The target is a VRR-NUC domain-containing protein from Bacillota, possibly a single domain of the full protein. The site of interest is a helix near its C-terminus and the tail that follows, a stretch mixing charged side chains with small or hydrophobic ones.

Target sequence: MSERKQVSRTSGKRSQAKGRAGELELCRLLQGYGYPVQPGEAVSYGSTPDLTGLDGVHIERKRGERQALYEWIEQAQRDSGKFKDGLPAIFWRKNRAPWLVCMTLENRIELYQRKKAEEIGKERSE

Starting binder, a nanobody: DVQLVESGGGLVQPGGSLRLSCAASESPFSLKLMAWYRQGPGEQRELVAVIASLGTTVYADSVKGRFTISRDNAKNMVYLLMSNLRPEDTAVYYCNRDRDAPWGQGTQVTVSS

This is the structural model for those sequences.
Amino acid sequence: MSERKQVSRTSGKRSQAKGRAGELELCRLLQGYGYPVQPGEAVSYGSTPDLTGLDGVHIERKRGERQALYEWIEQAQRDSGKFKDGLPAIFWRKNRAPWLVCMTLENRIELYQRKKAEEIGKERSE
Amino acid sequence: DVQLVESGGGLVQPGGSLRLSCAASESPFSLKLMAWYRQGPGEQRELVAVIASLGTTVYADSVKGRFTISRDNAKNMVYLLMSNLRPEDTAVYYCNRDRDAPWGQGTQVTVSS
């Protein structure tokens, strides 16, 4: 009789606990680059963004071996609209792989242009 | 060659409003960062407002809250709605495409009693 896991009961424990650990991993990485990223506040009801503090960017974190980029982008767009915390970006990694970032082309260009616009706004026009 | 044509200027009393238009003579500029600049008498040309391709805006402090930049990418148009105009807004107004196009002739805005 093999040791049986309560895998079915506790393996799901699930996504909330694993999700928080993964949010902390990305959060610390981004802090290492110098960004003031913080985990979203825990709430008993409703929702908060997974991470905050990356200026102009809504972070949608994904972990796992299977990608679903278009579905993830659609969710990120909805969540970005709900939280109003920036342009949606997927931050994804699978095991033993680097973090990847995915945005729609239009949003990526807007991010570049936002930076340029802010730089222009600080300079005297010529 | 792309030419940008400004229009909509004129003489207006203080507190009045004007809407400036900027049209490209050729190909669409829907993916370009666009801006309005102005140059008053004896002054250097200065930034007024910037708009990114999907509508993010930045304004000079002197016009914030009074001016609104907008764009219609389908029509290749950029607009500047100027409200509550003051004499110090008197200038020739120019639009430009991230400084990578020649300056047009501009459109004169004069705010005077």

Residues are numbered sequentially along each chain, without an antibody numbering scheme. All structures and binding changes here come from a model evaluating predicted interfaces, with nothing measured. Each candidate is built on and compared with the reference, meaning the best design so far. That is initially the starting nanobody, which the model cannot place reliably on the target.

## Candidate 1: S53T

Binder S53 lies in CDR2 and has no dependable contacts. Our model suggests that S53T hinders recognition of the target. Threonine adds a methyl group, but the placement stays uncertain, so contacts offer no explanation.

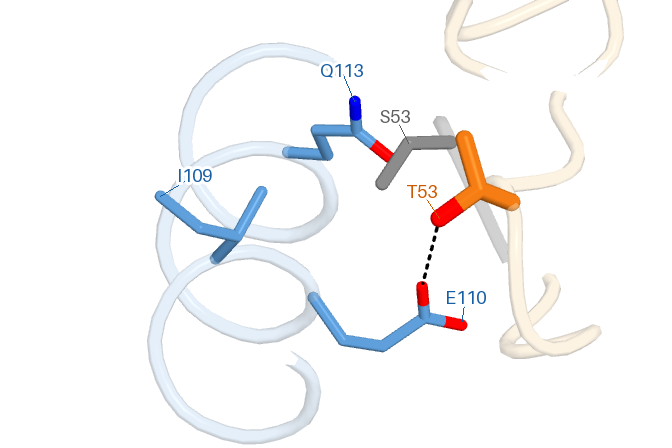
S53T near target I109, E110 and Q113, with the old side chain gray, the new one orange and target residues blue. Each close-up shows one of several predicted models, with close polar atoms joined by dashes; a bond that most other predictions lack is treated as absent in the text.

## Candidate 2: L33V

Binder L33, in CDR1, also has no established partners. With the shorter valine, predicted association is disfavored relative to the reference. The binding geometry remains unresolved.

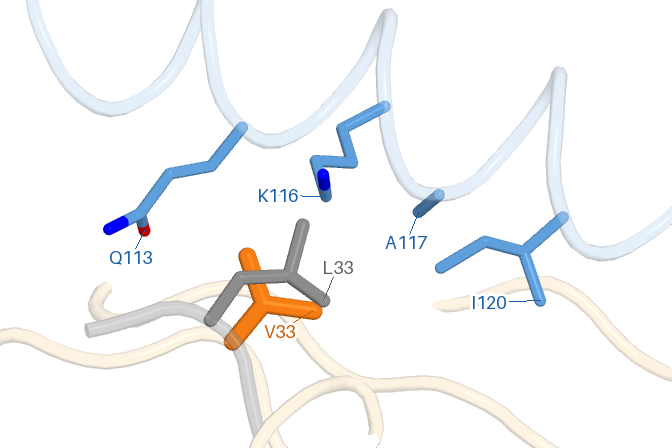
L33V with target Q113, K116, A117 and I120.

## Candidate 3: L33F

The same leucine now becomes an aromatic ring. Predicted affinity for L33F is diminished versus the reference. Again there is no trustworthy pose to interpret.

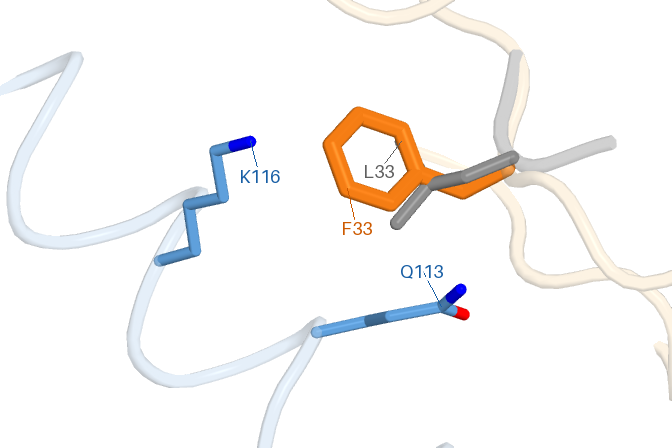
L33F near target Q113 and K116, with the old binder overlaid on the new pose.

## Candidate 4: S53G and G55S

These mutations swap a serine and a glycine in CDR2, neither with known contacts. Together they are expected to lower affinity. The binder is still not convincingly placed, and their effects cannot be separated.

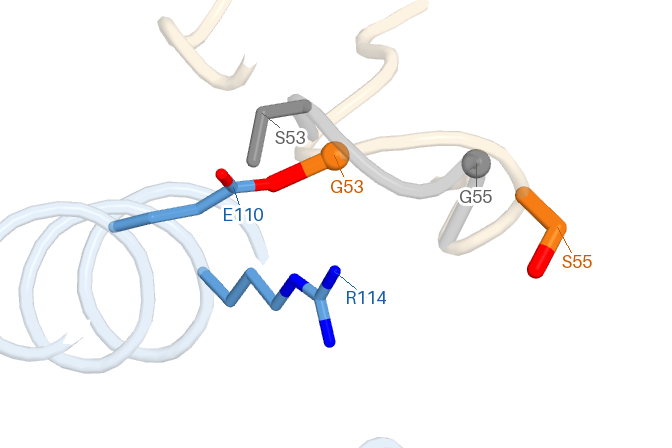
S53G and G55S near target E110 and R114, with the old binder overlaid on the new pose.

## Candidate 5: V50I and S53M

Both CDR2 positions, so far without assigned partners, receive larger, hydrophobic side chains. Our model suggests that the pair enhances recognition, and it becomes the reference.

A credible pose appears. Binder I50 rests against target A117 and I120. Binder M53 lies along target E106, I109 and Q113, with backbone hydrogen bonds to E110 and Q113. Added nonpolar contact at both ends of the helix plausibly anchors the nanobody, though neither mutation can take sole credit.

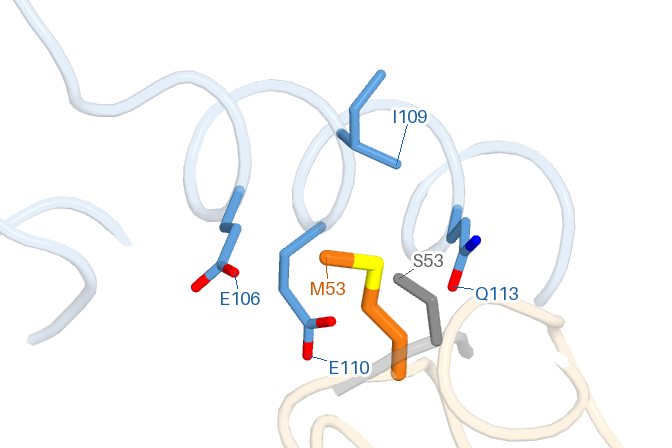
S53M with target E106, I109, E110 and Q113.

## Candidate 6: L33Y and G55R

Binder L33 touches target Q113 and K116, while binder G55 makes a backbone hydrogen bond to target E110. With both replaced, predicted association is strongly disfavored relative to the reference. The pose becomes unreliable. Either larger side chain could be responsible, and replacing glycine may also restrict the CDR2 backbone.

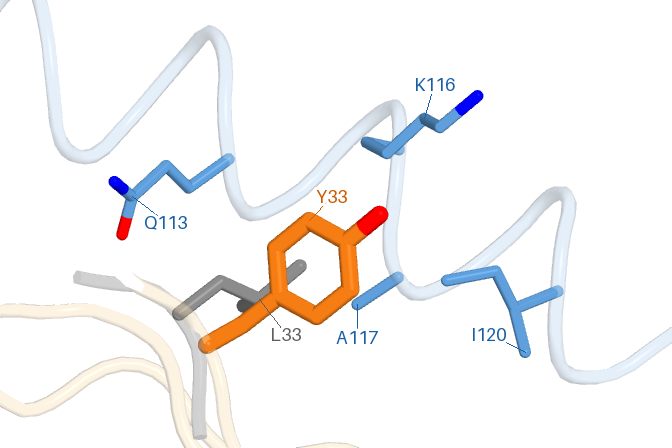
L33Y with target Q113, K116, A117 and I120.

## Candidate 7: T56Y

Binder T56, in CDR2, hydrogen-bonds to target E110 through backbone and side chain, and leans on target R114. Predicted affinity for T56Y is improved over the reference, so it is carried forward.

The tyrosine sits against target R114 and E118 and hydrogen-bonds to E118. Its ring and extra reach apparently outweigh the loss of the E110 bonds from binder positions 55 and 56.

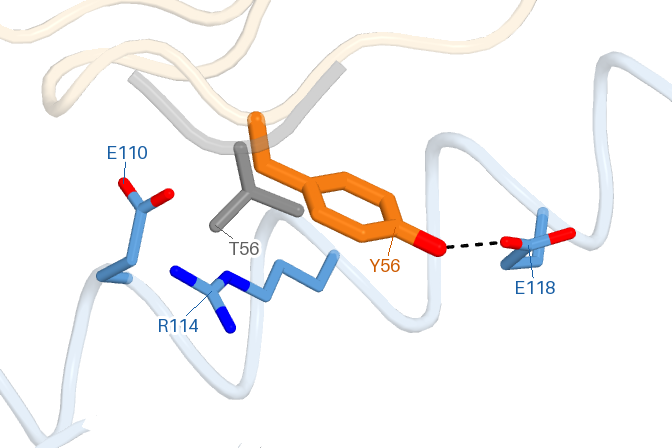
T56Y with target E110, R114 and E118.

## Candidate 8: L33V

Binder L33 now contacts target Q113, K116 and A117. Valine here is expected to lower affinity. It keeps only Q113, and although binder A52 also settles against that residue, valine seems too short to cover this part of the helix.

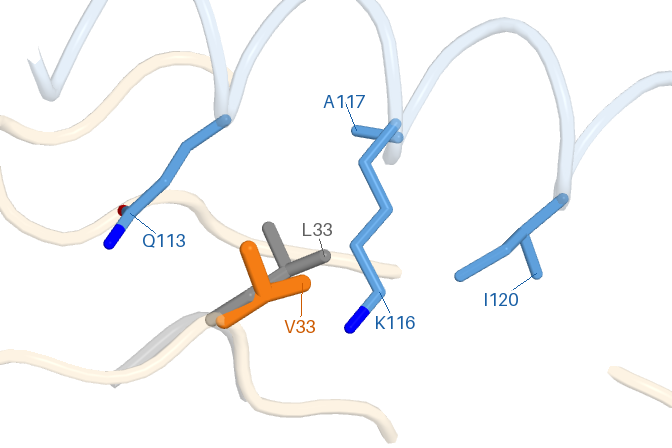
L33V with target Q113, K116, A117 and I120.

## Candidate 9: A52T

Binder A52, in CDR2, only grazes target E110 and Q113. Our model suggests that A52T enhances recognition, making it the new reference.

Threonine hydrogen-bonds to target E110 and nestles against E110, Q113 and R114. Binder M53 trades its backbone bond to E110 for packing there. The likely benefit is a small side chain that fills spare room while offering the carboxylate a hydroxyl.

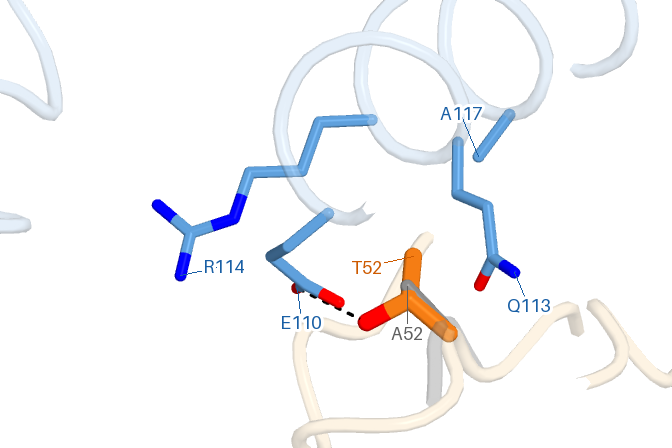
A52T with target E110, Q113, R114 and A117.

## Candidate 10: L54M

Binder L54, in CDR2, lies against target E106 and E110, with a backbone hydrogen bond to E110. For L54M, predicted association is on par with the reference, which keeps leucine.

Methionine preserves those interactions and reaches target N107, while binder L33 loses touch with target A117. Either flexible hydrophobic side chain appears adequate.

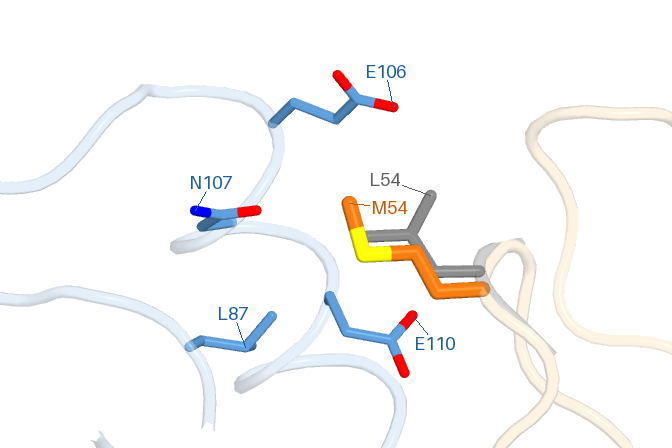
L54M with target L87, E106, N107 and E110.

## Candidate 11: T52Y

Binder T52 sits among target E110, Q113 and R114, hydrogen-bonded to E110. Predicted affinity for T52Y is greatly diminished versus the reference. The model can no longer settle on a pose, probably because the ring is too large for a space that suits threonine.

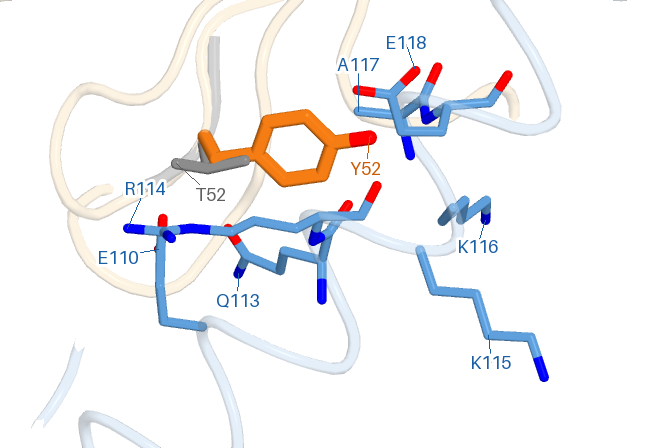
T52Y overlaid on the earlier design's pose, beside target residues including E110, Q113, R114 and A117.

## Candidate 12: T52H and Y56D

These mutations replace the binder's hydrogen-bond partners for target E110 and E118, both of which also touch target R114. The pair is expected to lower affinity sharply. No reliable pose remains. Histidine may crowd the helix and aspartate may repel E118, but this candidate cannot tell those effects apart.

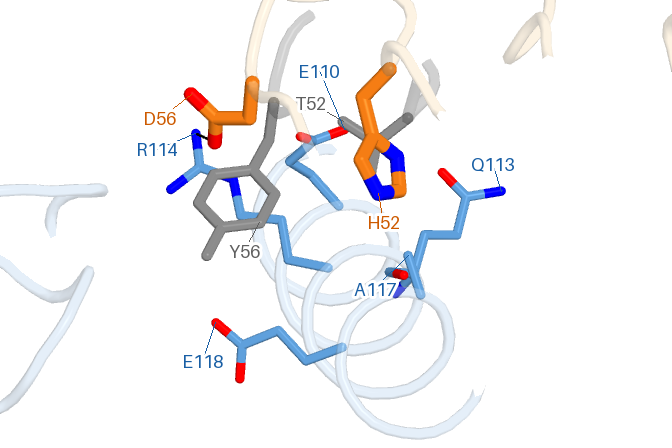
T52H and Y56D with target E110, Q113, R114, A117 and E118.

## Candidate 13: L33Y

Binder L33, against target Q113, K116 and A117, becomes tyrosine, this time alone. Our model suggests that this has little effect on recognition, and leucine stays.

Tyrosine contacts target Q113, K116 and I120 and adds a backbone hydrogen bond to Q113, while binder T52 loses its packing against target E110. Gains and losses seem to cancel. This makes G55R the likelier problem in candidate 6, although the reference has since changed.

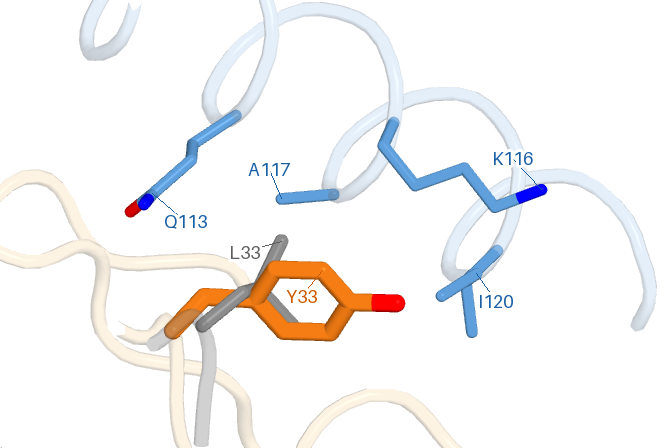
L33Y with target Q113, K116, A117 and I120.

## Candidate 14: L31G

Binder L31, in CDR1, engages target Q113 through a backbone hydrogen bond. With glycine, predicted association roughly matches the reference, which is unchanged.

The bond survives, suggesting that the leucine side chain matters little. Packing lost between binder L33 and target A117, and between binder M53 and target E110, carries no evident cost.

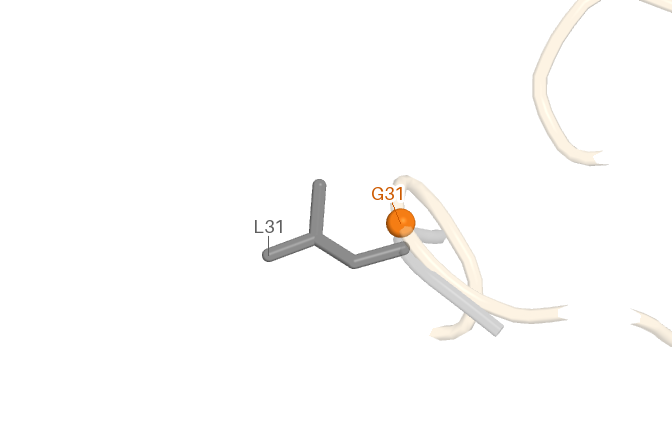
L31G, with no target residue close enough to be drawn.

## Candidate 15: L33A and T52K

Binder L33 covers target Q113, K116 and A117, and binder T52 hydrogen-bonds to target E110 and packs around it. Predicted affinity for the double mutation falls far below the reference, and the placement becomes uncertain.

Lysine might seem a natural partner for E110, but it may not fit, while alanine removes most of leucine's packing surface. Either or both could be responsible.

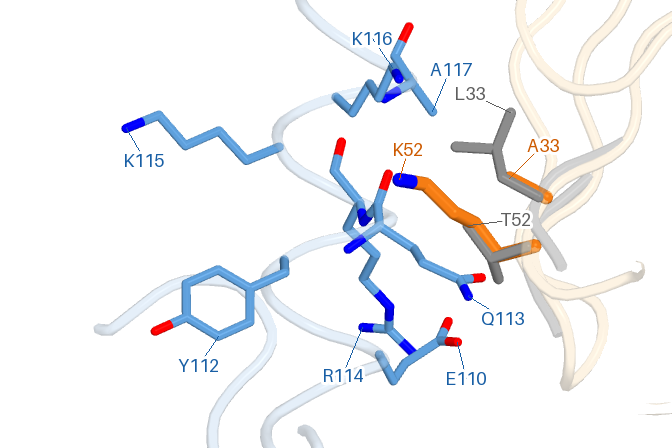
T52K and L33A overlaid on the earlier design's pose, beside target residues including E110, Q113, K116 and A117.

## Candidate 16: M53D

Binder M53 spans target E106, I109, E110 and Q113, with a backbone hydrogen bond to Q113. M53D is expected to lower affinity, so methionine stays.

Only the backbone bond survives, and binder L54 also loses target E106. A short, negative side chain is probably a poor match for an isoleucine flanked by glutamates.

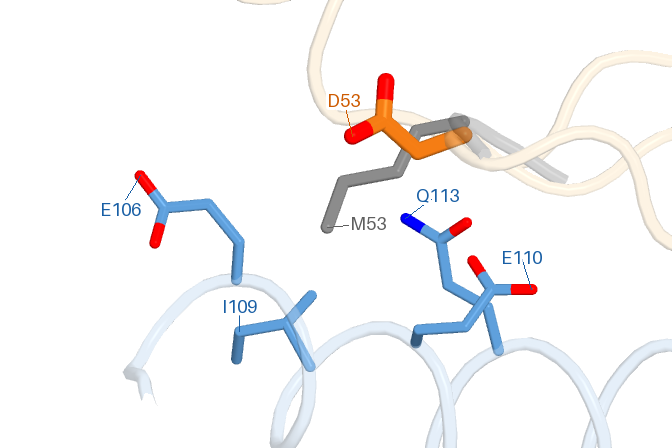
M53D with target E106, I109, E110 and Q113.

## What this target wants

The best design is candidate 9, carrying V50I, A52T, S53M and T56Y. Its predicted binding is far better than the starting nanobody's, though confidence in the interface is only moderate.

Final sequence: DVQLVESGGGLVQPGGSLRLSCAASESPFSLKLMAWYRQGPGEQRELVAIITMLGYTVYADSVKGRFTISRDNAKNMVYLLMSNLRPEDTAVYYCNRDRDAPWGQGTQVTVSS

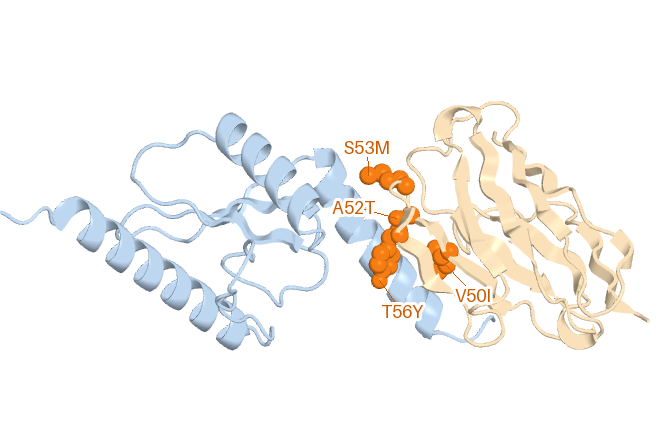
The final complex, with the target pale blue, the binder pale orange and side chains that differ from the start as orange spheres.

The predictions favor an interface carried mainly by CDR2 along the target's E106 to I120 helix. On the binder, they favor a small hydroxyl-bearing residue at 52 for target E110, a long hydrophobic one at 53 over I109, and tyrosine at 56 for R114 and E118. Isoleucine at 50 covers A117 and I120, though it is never tested alone. Position 54 accepts leucine or methionine, 33 accepts leucine or tyrosine, and 31 appears to need only its backbone.

Other modelled contacts go untested: binder L47 with target I120, binder V58 with target A117 and E118, and a salt bridge from CDR3 R99 to target E123.

The predictions argue against a bulky ring at 52, aspartate at 53 and valine at 33. Replacing G55, putting histidine or lysine at 52, aspartate at 56 or alanine at 33 also looks risky, but that evidence comes only from paired mutations.